The target was a bacterial protein containing an Activator of Hsp90 ATPase homologue 1/2-like C-terminal domain.

Target sequence: MPRVDHAMLWIDAPAPRVFNAWTDPRALIEWLPPEGMRGRVARFDPQPGGSFRLTLTRTDGPAADAKSTDDSDVVEGRFVVVEPHARISVEVDFDSERPEFQGTMTMEWTFTTDKMGTTVRIAAWNVPPGIDPRDHEAGLASSLTNLSRYLAKEAA

Starting nanobody (VHH): QVQLQESGGGLEQAGDSLRLSCAASGLTFSSYTDGWFRQAPGKEREFVAYISVGGPSTYYTNSVKGRFTISRDNAKNTVYLQMNSLKPEDTAVYYCARKRVWAFFFPKDDNGYWGQGTQVTVSS

This is the structural model for those sequences.
Amino acid sequence: MPRVDHAMLWIDAPAPRVFNAWTDPRALIEWLPPEGMRGRVARFDPQPGGSFRLTLTRTDGPAADAKSTDDSDVVEGRFVVVEPHARISVEVDFDSERPEFQGTMTMEWTFTTDKMGTTVRIAAWNVPPGIDPRDHEAGLASSLTNLSRYLAKEAA
Amino acid sequence: QVQLQESGGGLEQAGDSLRLSCAASGLTFSSYTDGWFRQAPGKEREFVAYISVGGPSTYYTNSVKGRFTISRDNAKNTVYLQMNSLKPEDTAVYYCARKRVWAFFFPKDDNGYWGQGTQVTVSS
Repeated sequence: MPRVDHAMLWIDAPAPRVFNAWTDPRALIEWLPPEGMRGRVARFDPQPGGSFRLTLTRTDGPAADAKSTDDSDVVEGRFVVVEPHARISVEVDFDSERPEFQGTMTMEWTFTTDKMGTTVRIAAWNVPPGIDPRDHEAGLASSLTNLSRYLAKEAA
Repeated sequence: QVQLQESGGGLEQAGDSLRLSCAASGLTFSSYTDGWFRQAPGKEREFVAYISVGGPSTYYTNSVKGRFTISRDNAKNTVYLQMNSLKPEDTAVYYCARKRVWAFFFPKDDNGYWGQGTQVTVSS
């Protein structure tokens, strides 16, 4: 069976608001970085063929050396599908000297209206084999929780 | 900042039991997974046990299955490793680790936090 990493969460917000939190870089940088990191948008063109590049910096530990190489604290890739309020598909490039962490992962986010909220589903494939699937699925779920929390604060 | 402190190591006889504790301080939200690793003299650090974000999924290396149990007490922000039926080959420094998890996982670096280690020695 080909590997697919996945997560889903129902979010108490309408699909346009949930979708726009993904495609607005000012919103994205508030919820997408994991806790303990701060993000910065270097490039963000949310249309098919458009590229993205995010730079992340740790904020929660000894910065013995905040040495940043382009391939260690950078998330980079391109949009493949951007269907308004419904679907975002991206390719994420992993530039590593270690073969188990090389390749291009595909990640698809779908937004389905479900009563007064939105069920968000993520599926990821072509995941570099060095990435543990349980850790990655936990990471996908964590990112969905951050999105839900961000949208709840925005509604208040 | 996140810090991890192991305790409970010591000298045991084969067949004995020992419980290791790993107290975490700082933020312990659902962004992390927990695990135990060990390093015997002259060997590379090896994976021992894993517990998923929020529990309930656990996973163990083959040599400890059925003997070791990982658990978490969220109220105390503490991860445990119950080690039963100890063998001399379990002798190692045991480290707890808390790893950052994220949708865009960073494959190049280990973005985890590690404790300082606690020695477990099992005599035959």

The site was a hydrophobic pocket lined by target L32, V75, V92 and M107, with a helix carrying D135 and acidic loops at its rim. Binder CDR3 reached inside with W102 and F104. Numbering is sequential along each chain and follows no antibody scheme. All structures and binding outcomes here were computed, not measured. A script chose each trial's changes and applied them to the parent, the best design so far.

## Trial 1

F105G+G112A improved predicted binding and became the parent. Binder F105 had rested against target I131, whereas glycine only grazed I131 and H136. Binder A112 made no lasting contact, while F106 gained one with target P34. Removing the ring may have let CDR3 settle differently, but neither change was tested alone.

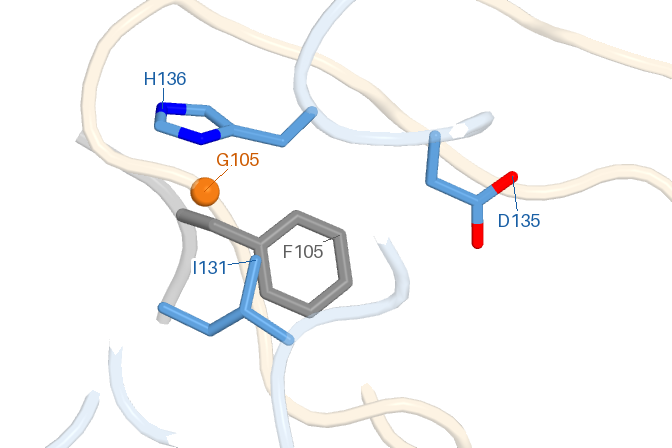
F105G near target I131, D135 and H136, with the old side chain gray, the new orange and target residues blue. Each close-up shows one of several predicted models, with close polar atoms joined by dashes; the text follows the consensus of the predictions, so the two can differ.

## Trial 2

T33K+A103Q+P107Y was disfavored by the calculation. The pose shifted, and binder K33 formed a salt bridge with target D135. Binder Q103 bonded to target H136 and S143 but lacked alanine's backbone hydrogen bond to G139, and Y107 gave up proline's contact with target F101. These losses may have outweighed the new charge pair.

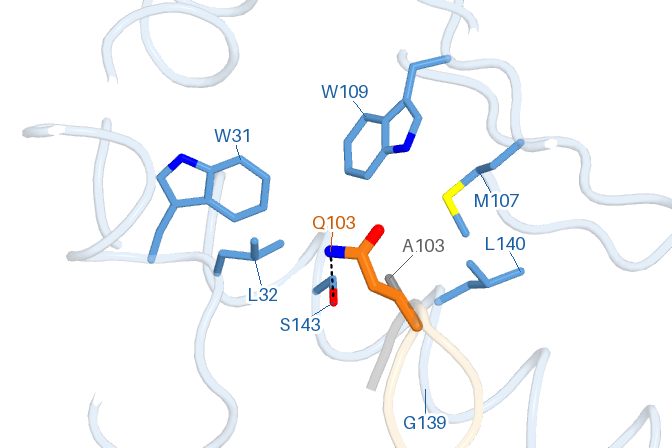
A103Q among target L32, M107, G139, L140 and S143.

## Trial 3

G54S+P107V+D109E was far superior by the score and was carried forward. The binder shifted, and two previously idle positions engaged: S54 hydrogen-bonded to target D135 through both backbone and side chain, and the longer E109 formed a salt bridge with target R98. Binder position 107 moved from target F101 to M37, a suitably nonpolar partner for valine. Any of these could have contributed.

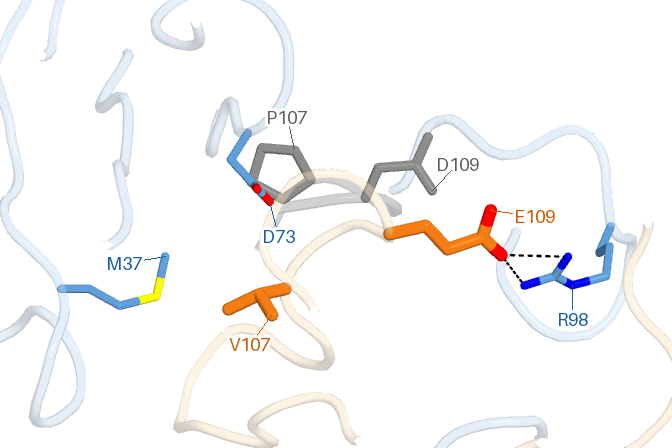
P107V+D109E near target M37, D73 and R98, with the old binder laid onto the new pose.

## Trial 4

With Y59H+F106W, predicted binding was reduced. Binder Y59 had lain against target E100 and G130 and hydrogen-bonded to the P129 backbone. Histidine kept none of this, probably for lack of reach. Binder W106 retained target F101 and I131 but, despite its size, lost G130.

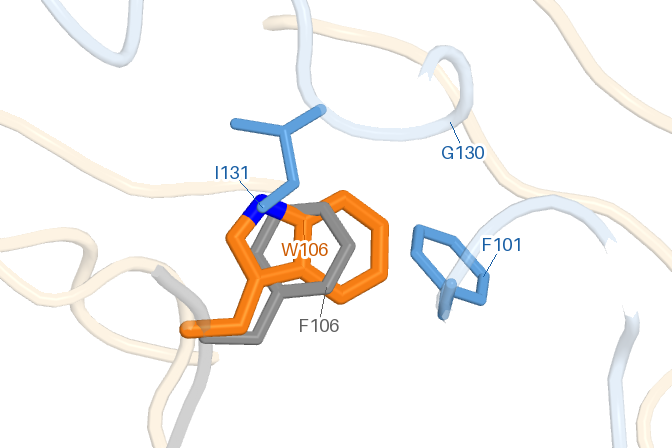
F106W beside target F101, G130 and I131.

## Trial 5

The calculation strongly disfavored S54L+G105N+F106L. Lacking a hydroxyl, binder L54 kept only the backbone hydrogen bond to target D135. Binder L106 held target I131 but lost F101 and G130. The new contact between binder N105 and target F94 apparently could not compensate.

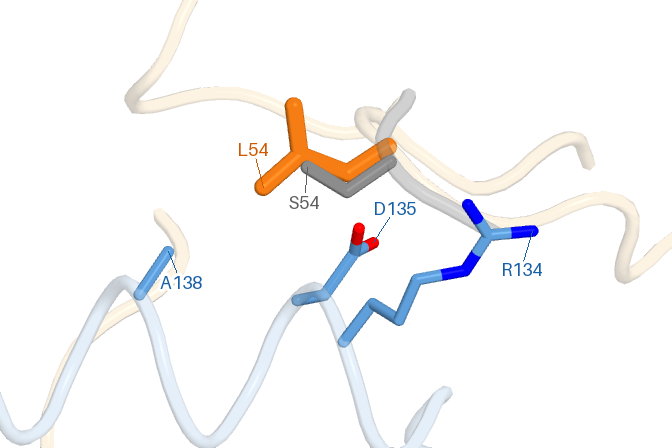
S54L beside target R134, D135 and A138.

## Trial 6

F104M+A112P was inferior by the score. Binder P112 preserved the backbone hydrogen bond to target R58. In the pocket, binder M104 still met target L32, V75 and M107 but no longer F52 or V92. A flexible chain may fill this space less well than a ring, though proline could also have strained the loop.

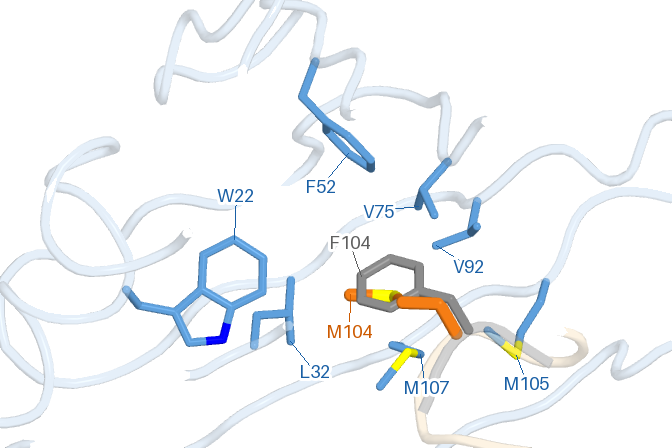
F104M among target L32, F52, V75, V92 and M107.

## Trial 7

P56G+A103L+F106L greatly reduced predicted binding. Binder L103 added contacts with target L32, M107, L140 and S143, while L106 lost target G130 and I131. Binder position 56 stayed marginal. Crowding at 103, the missing ring at 106 or a looser CDR2 could each explain why the extra hydrophobic contact did not pay.

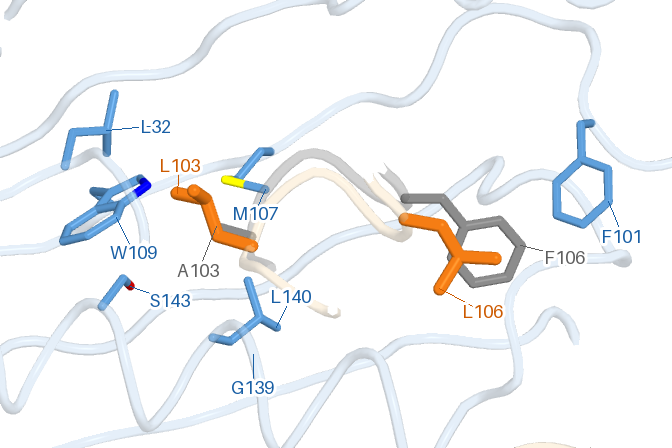
A103L+F106L near target L32, F101, M107, L140 and S143.

## Trial 8

Y32M+Y113I scored far below the parent. Binder Y113 had leaned on target R58 and D60 and hydrogen-bonded to D60; isoleucine, shorter and nonpolar, only brushed them. Binder position 32 lost just a faint contact with target D135, making 113 the likelier cause.

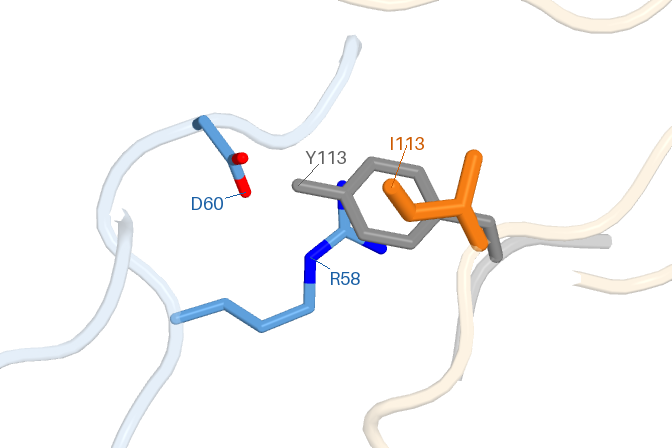
Y113I beside target R58 and D60.

## Trial 9

S57T+K108G was favored by the calculation and gave the next parent. Binder T57 kept serine's hydrogen bonds to target D132. Binder G108 gave up lysine's contacts with target S72 but retained the backbone bond to D73, and nearby binder N111 gained contact with the target's T57. The contacts do not clearly explain the gain, though glycine may have eased the CDR3 turn.

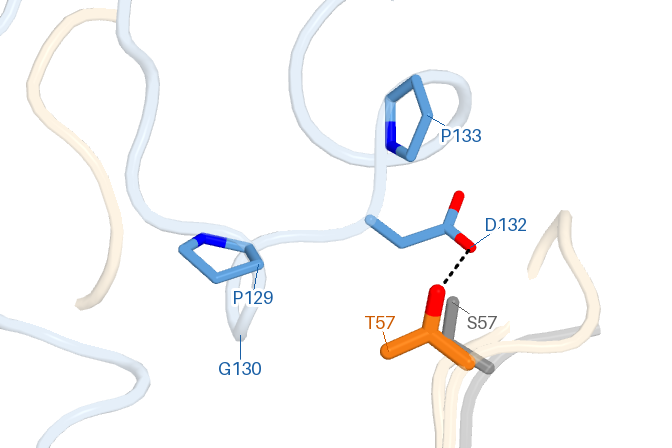
S57T near target P129, G130, D132 and P133.

## Trial 10

Predicted binding fell sharply with F29S+P56G+D110K. None of the replaced residues had much contact with the target, and binder K110 gained one with target D70. However, binder S30 and S31 lost their hydrogen bonds to target S142 and D135. The effect may have been indirect, with F29 or P56 supporting the shape of the binder's loops.

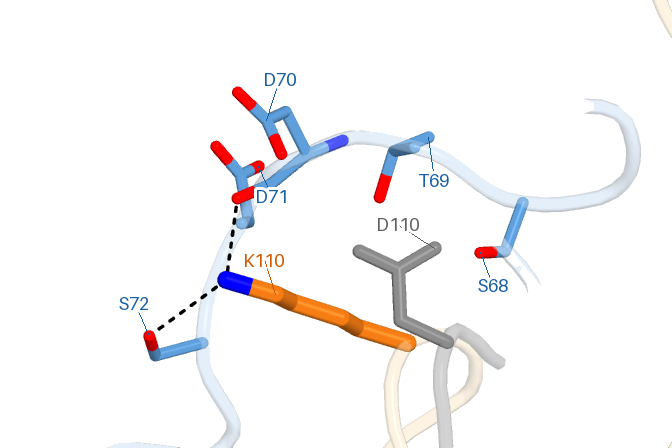
D110K beside target D70, D71 and S72.

## Trial 11

D110K+N111G was disfavored. Binder K110 engaged target D70, D71 and S72, a plausible setting for a positive charge. But binder N111 had hydrogen-bonded to target D73 and the backbones of L56 and R58, while touching M37 and T57. Glycine kept only a backbone bond to D73, so losing the amide probably cost more than lysine offered.

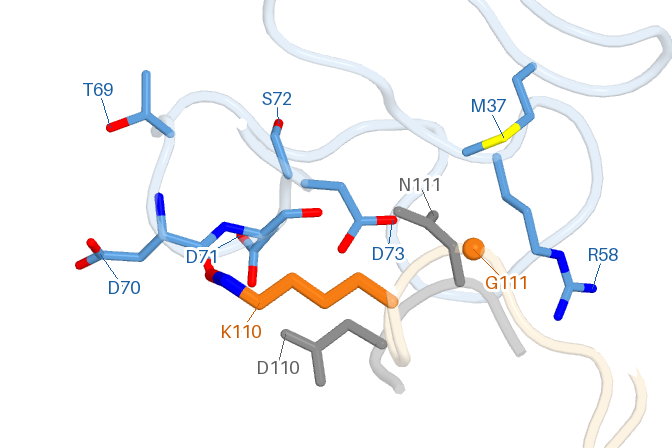
D110K+N111G near target M37, R58 and D70 to D73.

## Trial 12

By the score, R100K+F104M+Y113E was far inferior. Binder K100 kept the hydrogen bond to the target E35 backbone but lost arginine's contacts with G36 and M37. Binder M104 met the same pocket residues as phenylalanine. Binder E113 replaced a hydrogen bond to target D60 with a nearby negative charge, so repulsion probably contributed.

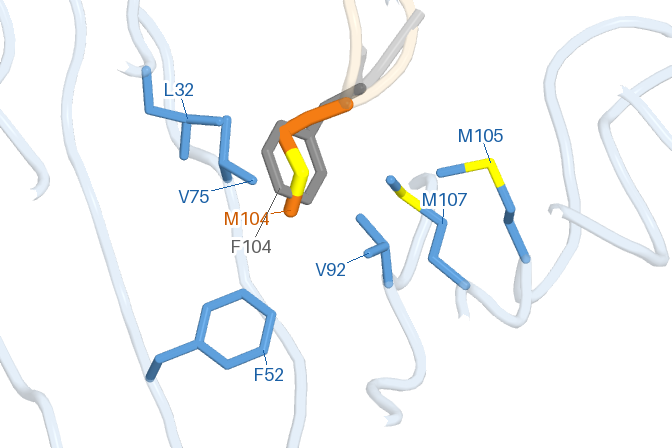
F104M within reach of target L32, V75, V92 and M107.

## Trial 13

S52R+Y59L+F106Y was strongly disfavored. Binder Y106 added hydrogen bonds to target D135 and the D132 backbone. However, binder R52 lay against target D135 without serine's bond to D132, and L59 lost all of tyrosine's contacts. The CDR2 losses seem to have dominated.

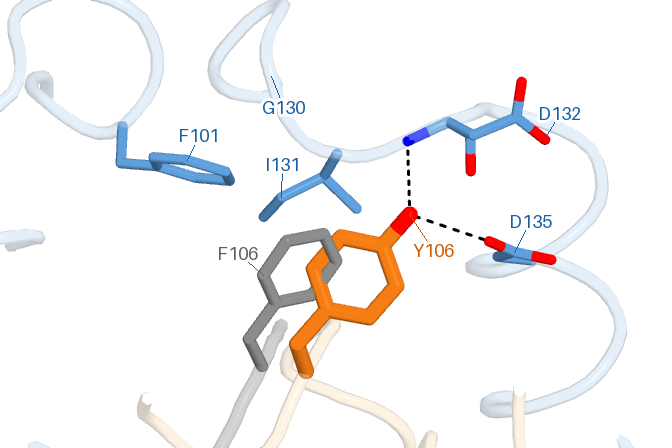
F106Y among target F101, I131, D132 and D135.

## Trial 14

S31V+D110K left predicted binding much reduced. Binder V31 still touched target A138 but had no hydroxyl for the D135 backbone, and its neighbor S30 lost its bond to target S142. Binder K110 rested on target S72. Lost CDR1 hydrogen bonds are a plausible cause, although D110K, never tried alone, appeared only in disfavored designs.

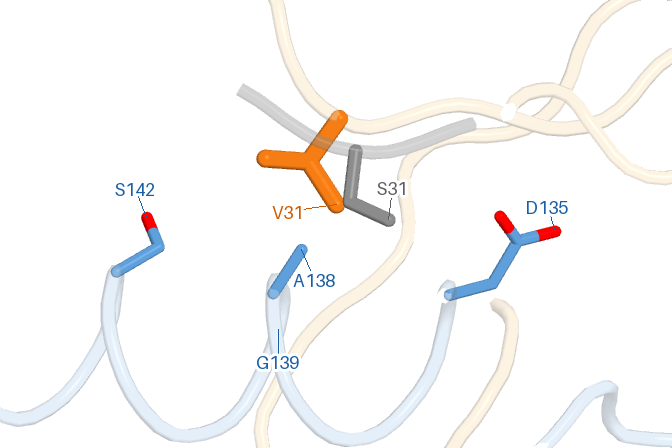
S31V beside target D135, A138, G139 and S142.

## Trial 15

Y50F+F104H+Y113V was far inferior to the parent by the score. Binder F50 kept target F101 and added E100 and G130. Binder H104 hydrogen-bonded to target S143 but left V75 and V92, while V113 lost target D60. A polar ring probably suited the pocket poorly, compounding the loss at the rim.

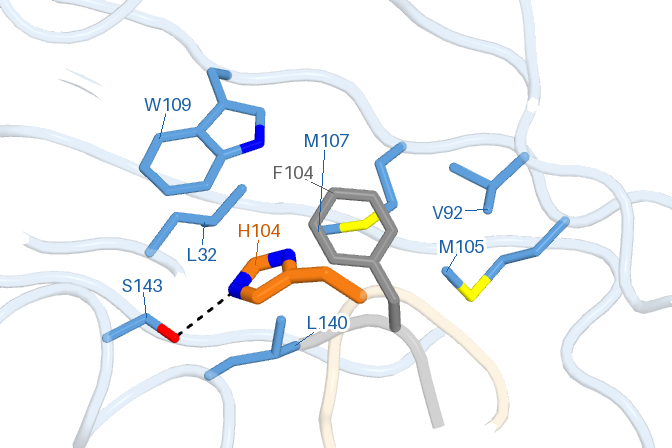
F104H among target L32, V92, M107, W109 and S143.

## The final design

The best design came from trial 9. It carried G54S+S57T+F105G+P107V+K108G+D109E+G112A, and its predicted binding was greatly improved over the start, with a confidently modeled interface.

Final sequence: QVQLQESGGGLEQAGDSLRLSCAASGLTFSSYTDGWFRQAPGKEREFVAYISVSGPTTYYTNSVKGRFTISRDNAKNTVYLQMNSLKPEDTAVYYCARKRVWAFGFVGEDNAYWGQGTQVTVSS

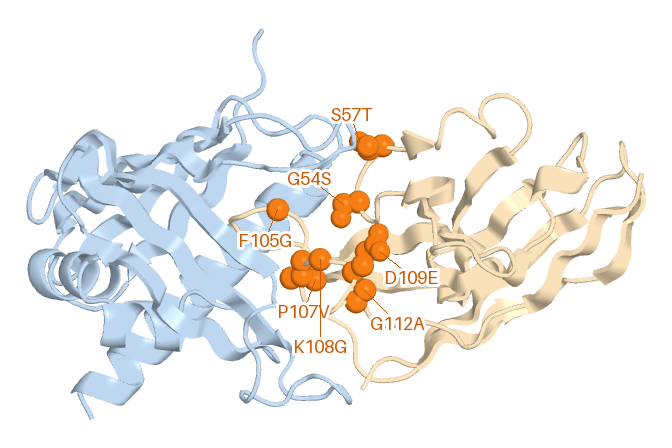
The final complex, with the target pale blue, the binder pale orange and side chains that differ from the start as orange spheres.

## What the predictions favored

Changes always came in groups, so preferences at single positions are inferences. The predictions favored an aromatic CDR3 core, with binder W102 and F104 in the hydrophobic pocket and F106 against target F101 and I131. Small residues at binder 103, 105, 107 and 108 accompanied it.

At the rim, they favored hydrogen bonding. Binder S31, S52, S54 and T57 offered small hydroxyl groups to target D132 and D135, and binder Y59 and Y113 reached target P129 and D60. Binder R100 held the target E35 backbone, and the amide of binder N111 tied together target L56, R58 and D73.

The calculation disfavored designs that enlarged binder 103, replaced phenylalanine at 104 or 106, put an acid beside target D60, or removed the rim's bonding hydroxyls and amide, even when they gained contacts elsewhere.